Redesigning a helical minibinder for a Bacteroides nucleotidyltransferase domain

The starting design is an 83-residue minibinder that rests its first and fourth helices against a polymerase beta nucleotidyltransferase domain-containing protein from Bacteroides. All structures and binding effects described here, however plausible, are computed rather than measured.

Target sequence: MNRVLWQQYGLSEINGKRIMDVFSRFSEVQEAVLFGSRAKGNYRQGSDIDIAVKGTVSKDVLSALLVAFDETVLPYFVDIVVYDHIKNIALKEHIDRVGICIYSAL

Starting binder: PSLREIKDAYKKIFRLFSDGKNDKKFFEAVEKAVKEGLMTEEAAKEIIEYYKLFKKTSDEETREALMVAFKRVYLKALKAFAQ

Backbone model:
Amino acid sequence: MNRVLWQQYGLSEINGKRIMDVFSRFSEVQEAVLFGSRAKGNYRQGSDIDIAVKGTVSKDVLSALLVAFDETVLPYFVDIVVYDHIKNIALKEHIDRVGICIYSAL
Amino acid sequence: PSLREIKDAYKKIFRLFSDGKNDKKFFEAVEKAVKEGLMTEEAAKEIIEYYKLFKKTSDEETREALMVAFKRVYLKALKAFAQ
């Protein structure tokens, strides 16, 4: 299992653990992929955490994930998209090119 | 006001808060949110006090704690909306 170098993405180990703990509560999530400014390394202090989730993530599961992240003690807002529901091909290609797998079930 | 409008207002203010580079835009966004009913005066006062403390320190642990404090004000607002 590859370790995520959270500091490389402007995140502490403790905040990384908080992110992982949220995903671990959702068996529907097979993978979580960090993208956007943090994955590219051009984030700013307070930048959102942009995550694409893969798996059997329905609309209801996505809503529950967003609530769980809102309630988590993170100093950042988390934006989540469901990878398989993305219609914008450029966004999908961006995620494929720069995305960092931060969580994998099993 | 809708839940989405509330979330959007708080996210915008959080970006201005954490950036810390444009006080005028920060205070204008807070005032607008209160005027539009997206944020209570009590929440605005707390956020402004945290912003003033955020601007006074360069300690990263303290700055993160103030960003968490902001998010707690946001969570209170979401809970109040749900009731």
């Amino acid at each position: 299992m590859n370790r995520v170098l959270w500091q490389q993405y402007g995140l502490s180990e403790i905040n990384g653990k908080r992110i992982m703990d949220v995903f671990s509560r959702f068996s529907e999530v097979q993978e979580a992929v960090l993208f956007g400014s943090r994955a590219k390394g051009n984030y700013r202090q307070g930048s959102d955490i942009d995550i694409a989730v893969k798996g059997t993530v329905s609309k209801d599961v996505l809503s529950a994930l967003l609530v769980a992240f809102d309630e988590t003690v993170l100093p950042y807002f988390v934006d989540i998209v469901v990878y398989d529901h993305i219609k914008n091909i450029a966004l999908k290609e961006h995620i494929d090119r720069v995305g960092i797998c931060i969580y994998s079930a099993l | 006001p809708s839940l989405r409008e509330i979330k959007d207002a708080y996210k915008k203010i959080f970006r201005l808060f954490s950036d810390g580079k444009n006080d005028k835009k920060f205070f204008e966004a807070v005032e607008k949110a209160v005027k539009e009913g997206l944020m209570t005066e009590e929440a605005a006062k707390e956020i402004i006090e945290y912003y003033k403390l955020f601007k006074k320190t360069s300690d990263e642990e303290t700055r993160e704690a103030l960003m968490v404090a902001f998010k707690r004000v946001y969570l209170k607002a979401l809970k109040a909306f749900a009731q």

On binder helix 1, K7, K11 and R15 form salt bridges with target D70, D79 and D48, respectively, while F14 lies against target G46, Y76 and F77. Helix 4 follows the target's loop from T72 to F77 and the helix end just before it. Each variant is compared with the parent, the best design so far. Replacements always refer to the binder.

The first variant is K7S+R15Y, which alters the partners of target D70 and D48. Swapped into the parent, the pair impairs predicted binding. S7 has no steady contact and Y15 hydrogen-bonds to target R44, although binder K71 gains packing on target F77. Giving up positive charge beside an acidic surface is a likely cost, but the replacements are not tested separately.

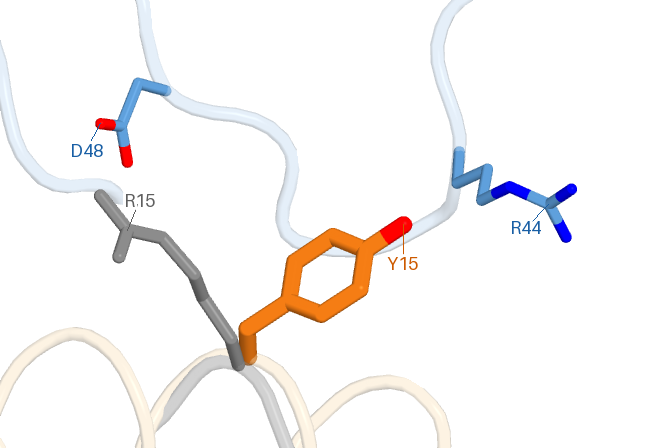
R15Y is shown with target R44 and D48, with the old side chain in gray, the new one in orange and target residues in blue. The close-ups each come from a single predicted structure, whose polar contacts are dashed; the text counts only contacts that most of the models share.

In S18L+K71D, the original serine grazes target Q45 and G46, and the lysine packs on target D70 and hydrogen-bonds to the backbone of F69, T72, L74 and Y76. When both replacements enter the parent, predicted binding declines sharply. No reliable pose emerges. Aspartate could be repelled by backbone oxygens and target D70, and leucine could crowd its site, so either may be responsible.

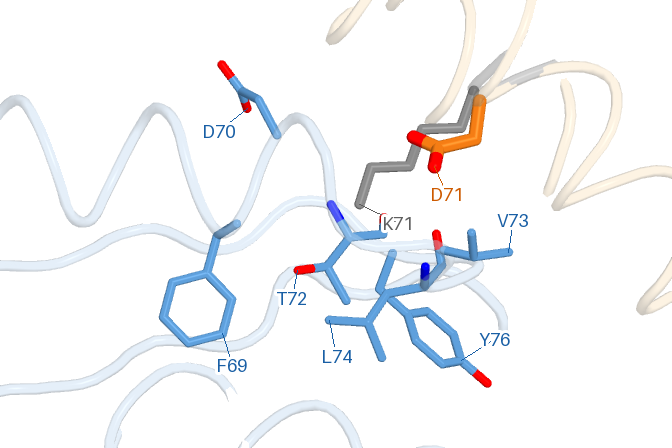
K71D, laid onto the parent's pose, is shown with target F69, D70, T72, L74 and Y76.

K7N changes only the lysine that pairs with target D70. Modeled alone, it appears to leave binding unaffected. N7 makes no lasting contact. Binder S18 gains a hydrogen bond to the target Q45 backbone, and binder K71 trades its bond to target T72 for packing on F77. This salt bridge seems dispensable, which casts suspicion on R15Y in the first variant.

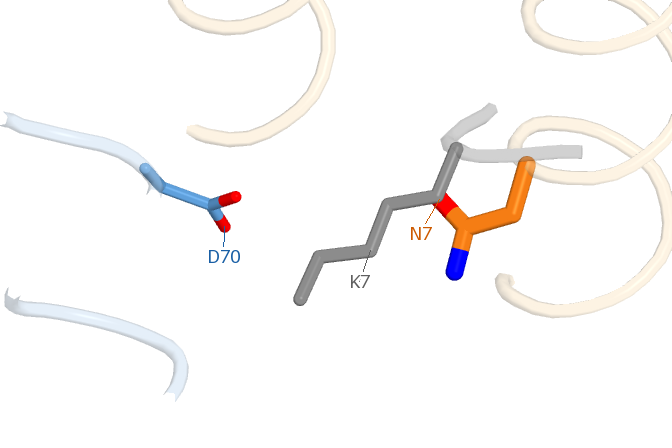
K7N is shown with target D70.

K71F puts an aromatic ring in place of the lysine that bonds to the target loop's backbone. The takeaway is that predicted binding holds steady. F71 packs on target P75, Y76 and F77. Binder K11 gains a salt bridge to target D48 and binder R63 engages Q45, while binder E64 and M67 lose their packing on P75, and V68 on V73. The new contacts apparently offset those lost.

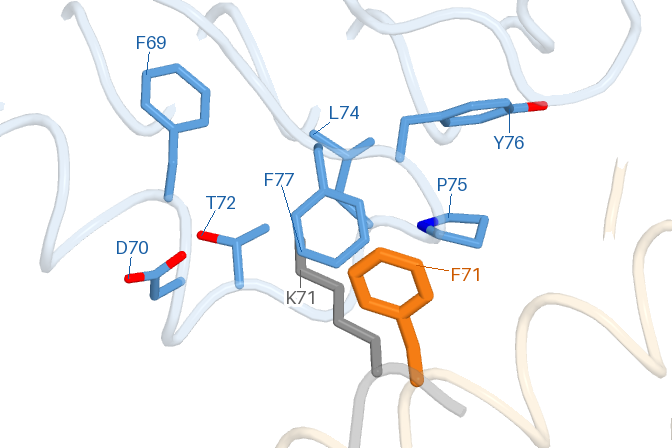
K71F is shown with target F69, D70, T72 and L74 through F77.

E64F replaces a glutamate that rests on target P75. For the binder carrying it, predicted association is disfavored relative to the parent. F64 only brushes target Q45, P75 and Y76. Extra hydrophobic surface probably helps little when it cannot settle against anything.

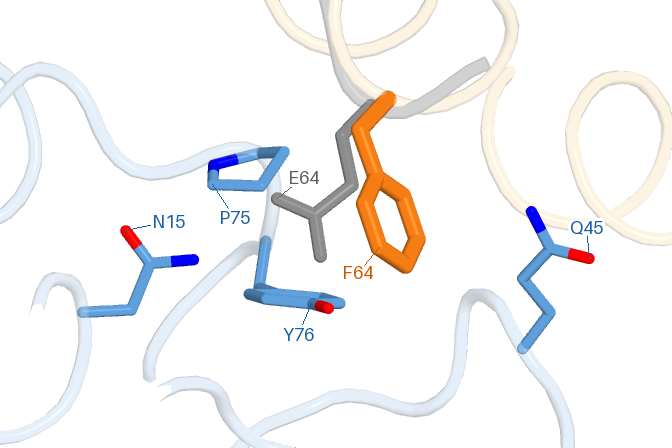
E64F is shown with target N15, Q45, P75 and Y76.

L78Y alters a helix 4 leucine that just reaches target D70. Placed in the parent, it boosts predicted binding. Y78 itself only skims target V67, but binder F70 now packs on target F77, and binder K71 on Y76 and F77, while binder L75 loses its packing on D70. The benefit may be indirect, through better seating of the helix. This variant becomes the parent.

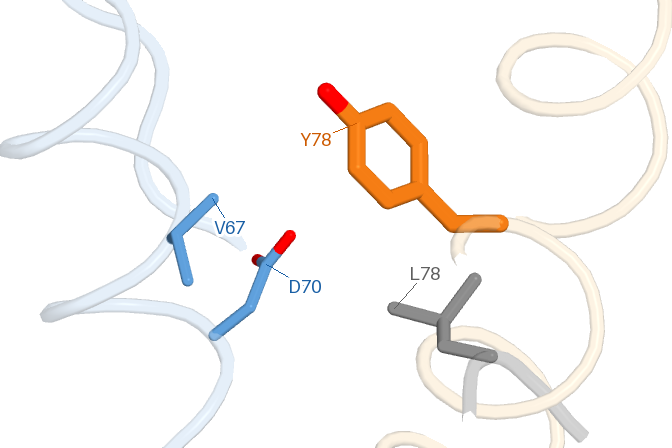
L78Y is shown with target V67 and D70.

E49G+K71R combines a helix 3 position that has no steady target contact with the lysine now bonded to the backbone of target F69, L74 and Y76 and packed on D70, Y76 and F77. When the pair is introduced, predicted binding improves. G49 stays out of the interface. R71 hydrogen-bonds to the backbone of target D70, T72, L74 and Y76, forms a salt bridge with D70, and packs on P75, Y76 and F77. Arginine's broad, flat tip can both donate hydrogen bonds and lie against rings, making it the likelier contributor, though it is not isolated. Both replacements are carried forward.

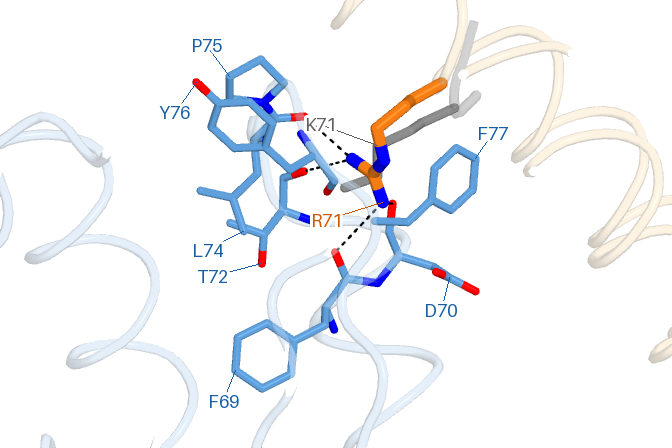
K71R is shown with target F69, D70, T72 and L74 through F77.

Next is K7L+V68M+K79H. In the parent, K7 pairs with target D70, V68 sits on target V73 and P75, and K79 packs and forms a salt bridge with target E71. In the model, the combination appears to impair binding severely. L7 packs on target F77, M68 keeps the valine's partners, and H79 hardly reaches E71. Binder E64 gains a hydrogen bond to target N15, but binder Y74 loses its bond to D70. Weaker polar pairing with target D70 and E71 may explain the drop, though no single replacement can be blamed.

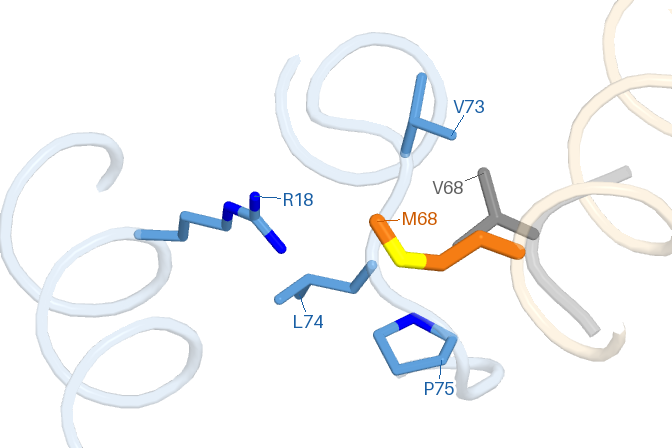
V68M is shown with target R18, V73, L74 and P75.

R4F+K7R+Y10F reworks helix 1, where R4 and Y10 lack steady target contacts and K7 pairs with target D70. The upshot is that predicted binding improves. R7 bridges target D70 and D79 and hydrogen-bonds to the V78 backbone. F10 grazes target F77, and F4 has no steady partner. Arginine plausibly spans acids that lysine did not reach together, although the credit belongs to the set. All three replacements join the parent.

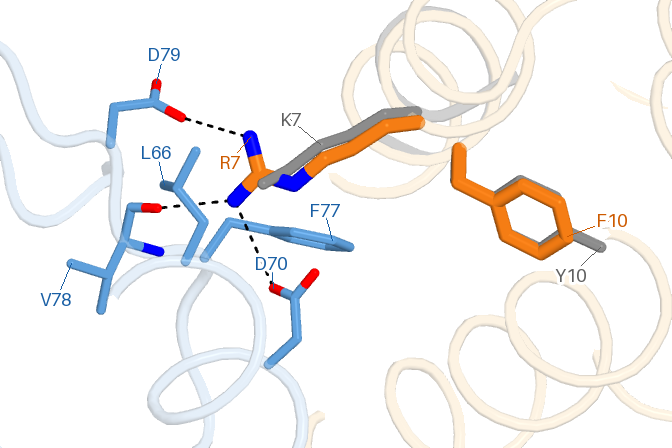
K7R and Y10F are shown with target L66, D70, F77, V78 and D79.

F81Y adds a hydroxyl near the binder's C-terminus, where the phenylalanine has no lasting target contact. For this variant, predicted association is on par with the parent. Y81 also stays clear of the target, consistent with a neutral change, and it is not kept.

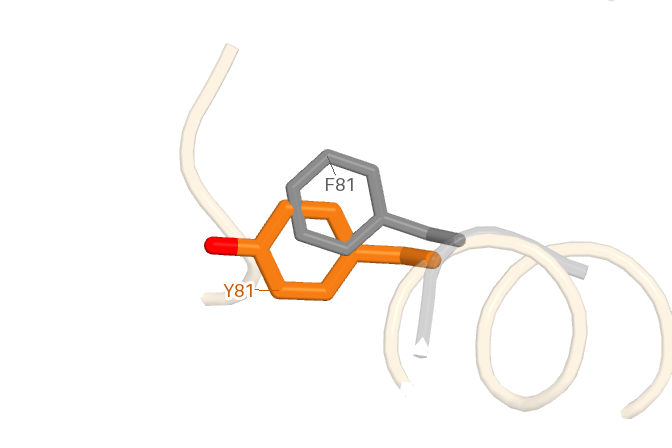
F81Y is shown with no target residue close enough to draw.

L75I changes the shape of a leucine that packs on target E71. Swapped into the parent, it weakens predicted binding. I75 packs on both target D70 and E71, so the contacts do not explain the loss. Isoleucine branches close to the backbone and may suit this helical position less well.

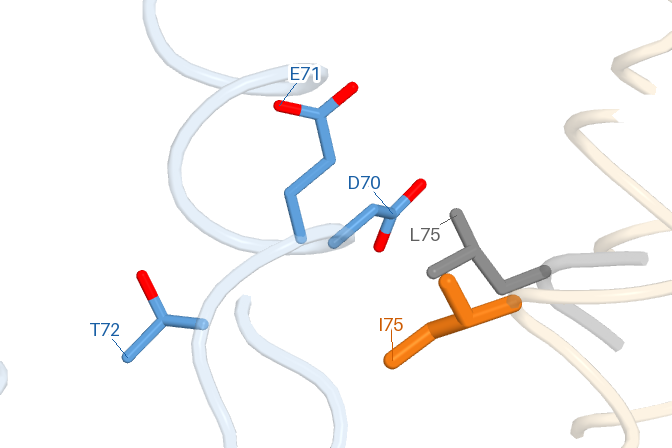
L75I is shown with target D70, E71 and T72.

L3A trims an N-terminal leucine with no steady target partner. When it is introduced, predicted binding holds steady. A3 has no partner either, suggesting that the interface does not need bulk here. The parent is retained.

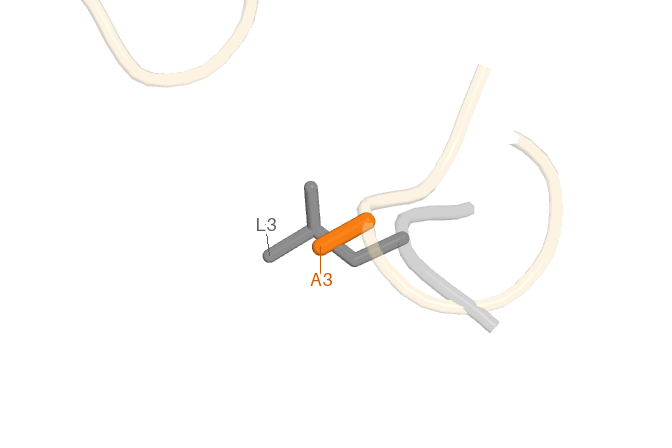
L3A is shown with no target residue close enough to draw.

F17L+L75I changes a helix 1 phenylalanine without steady target contact and the leucine on target E71. Modeled together, they appear to impair binding. L17 remains off the interface, I75 again packs on target D70 and E71, and binder V68 slips off target V73. Since L75I is unfavorable alone, the effect of F17L is unclear.

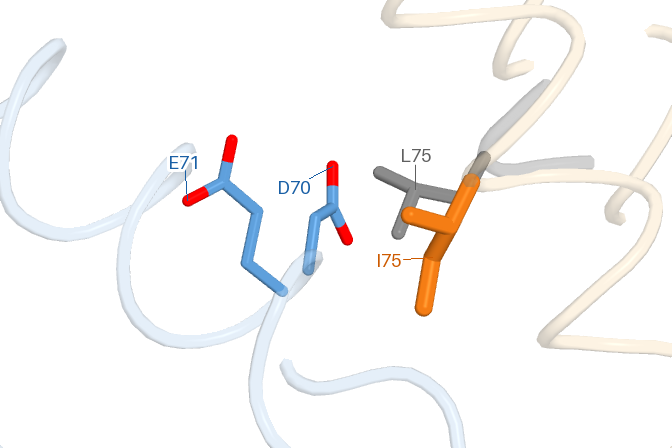
L75I is shown with target D70 and E71.

F70H replaces a ring that lies against target F77. Here the takeaway is that predicted binding deteriorates. H70 holds no steady contact. The smaller, more polar histidine is probably a poorer partner for the target's phenylalanine.

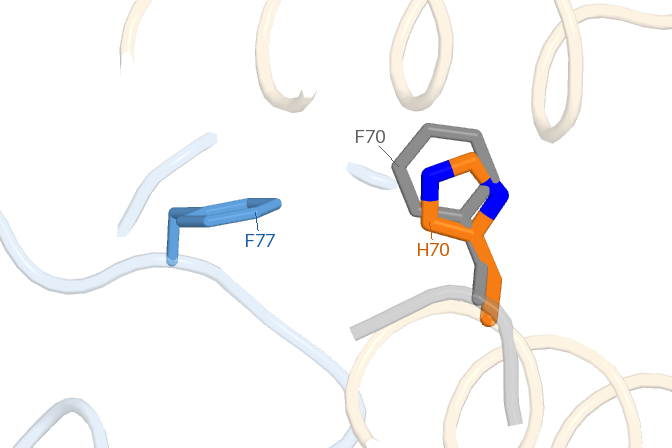
F70H is shown with target F77.

K24E+K32N+T62I alters two helix 2 lysines and a helix 4 threonine, none in steady contact with the target. For the binder carrying them, predicted association is less favorable than for the parent. The new residues also lack target partners, so contacts offer no explanation. Reduced positive charge or an effect on the fold is possible.

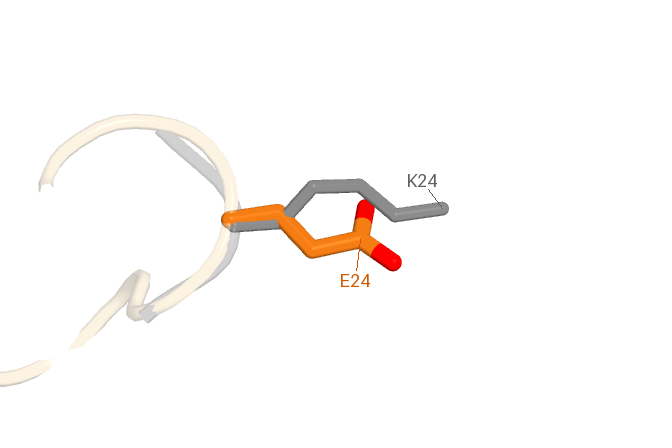
K24E is shown with no target residue close enough to draw.

E64A shortens the glutamate resting on target P75. Placed in the parent, it lowers predicted binding. A64 scarcely reaches the proline. As phenylalanine also loses this packing, the position seems to need glutamate's combination of reach and flexibility.

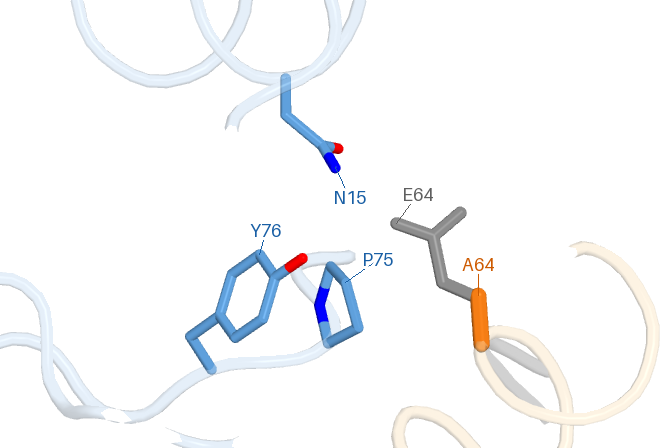
E64A is shown with target N15, P75 and Y76.

In S18F+K79L, the original serine grazes target Q45 and G46, and the lysine only brushes target E71 in the current parent. When both are replaced, predicted binding falls steeply. F18 packs on Q45 and G46, but binder F14 loses its contact with G46, and L79 has no steady partner. Bulk at 18 may displace a useful neighbor, and removing K79 takes a positive charge from beside an acid. Each idea fits an earlier large loss, but neither is tested alone.

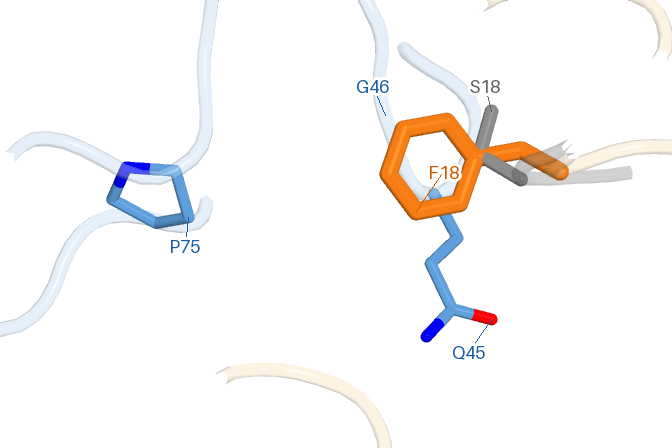
S18F is shown with target Q45, G46 and P75.

F14M+L75I replaces the ring lying on target G46, Y76 and F77 and the leucine on target E71. In the model, the pair appears to impair binding. M14 keeps only F77, and I75 merely skims target D70, E71 and T72. Binder F70 loses its packing on F77, while binder R7 gains it. Methionine probably covers this patch less well, but L75I alone could account for the decline.

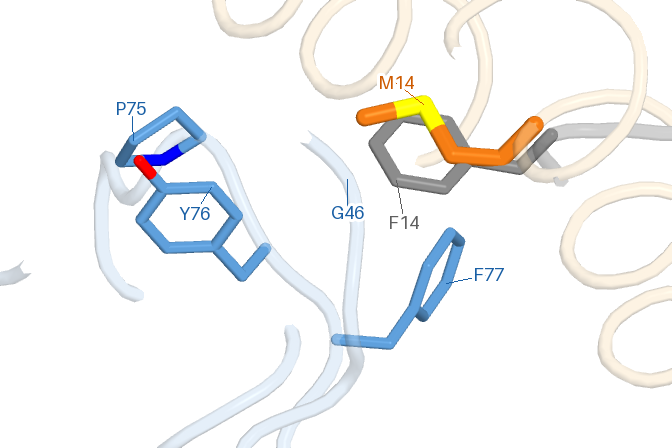
F14M is shown with target G46, P75, Y76 and F77.

The best design overall is R4F+K7R+Y10F+E49G+K71R+L78Y. It has a confidently modeled interface and is predicted to bind far better than the starting design.

Final binder: PSLFEIRDAFKKIFRLFSDGKNDKKFFEAVEKAVKEGLMTEEAAKEIIGYYKLFKKTSDEETREALMVAFRRVYLKAYKAFAQ

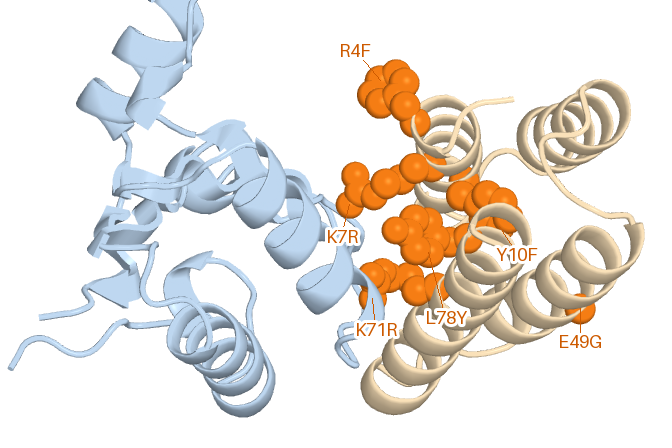
The final complex is shown with the target in pale blue, the binder in pale orange and the side chains that differ from the start as orange spheres.

For this target, the predictions favor hydrophobic cover over its P75, Y76 and F77, bordered by positive charges. Binder F14, F70 and Y74 supply rings around target F77, with Y74 also hydrogen-bonding to D70, while binder M67, V68 and the flexible E64 cover P75. Binder R7, K11 and R15 meet target D48, D70 and D79, and binder R63 bonds to Q45. At binder position 71, the preferred design has arginine, which combines backbone hydrogen bonds, a salt bridge and packing. Tyrosine is favored at binder position 78, apparently for an indirect effect, and leucine at 75.

The predictions argue against isoleucine at binder position 75, histidine at 70, and alanine or phenylalanine at 64. With less certainty, because these changes come only in combinations, they also discourage a bulky residue at 18, an acid at 71, and removal of F14, R15 or K79.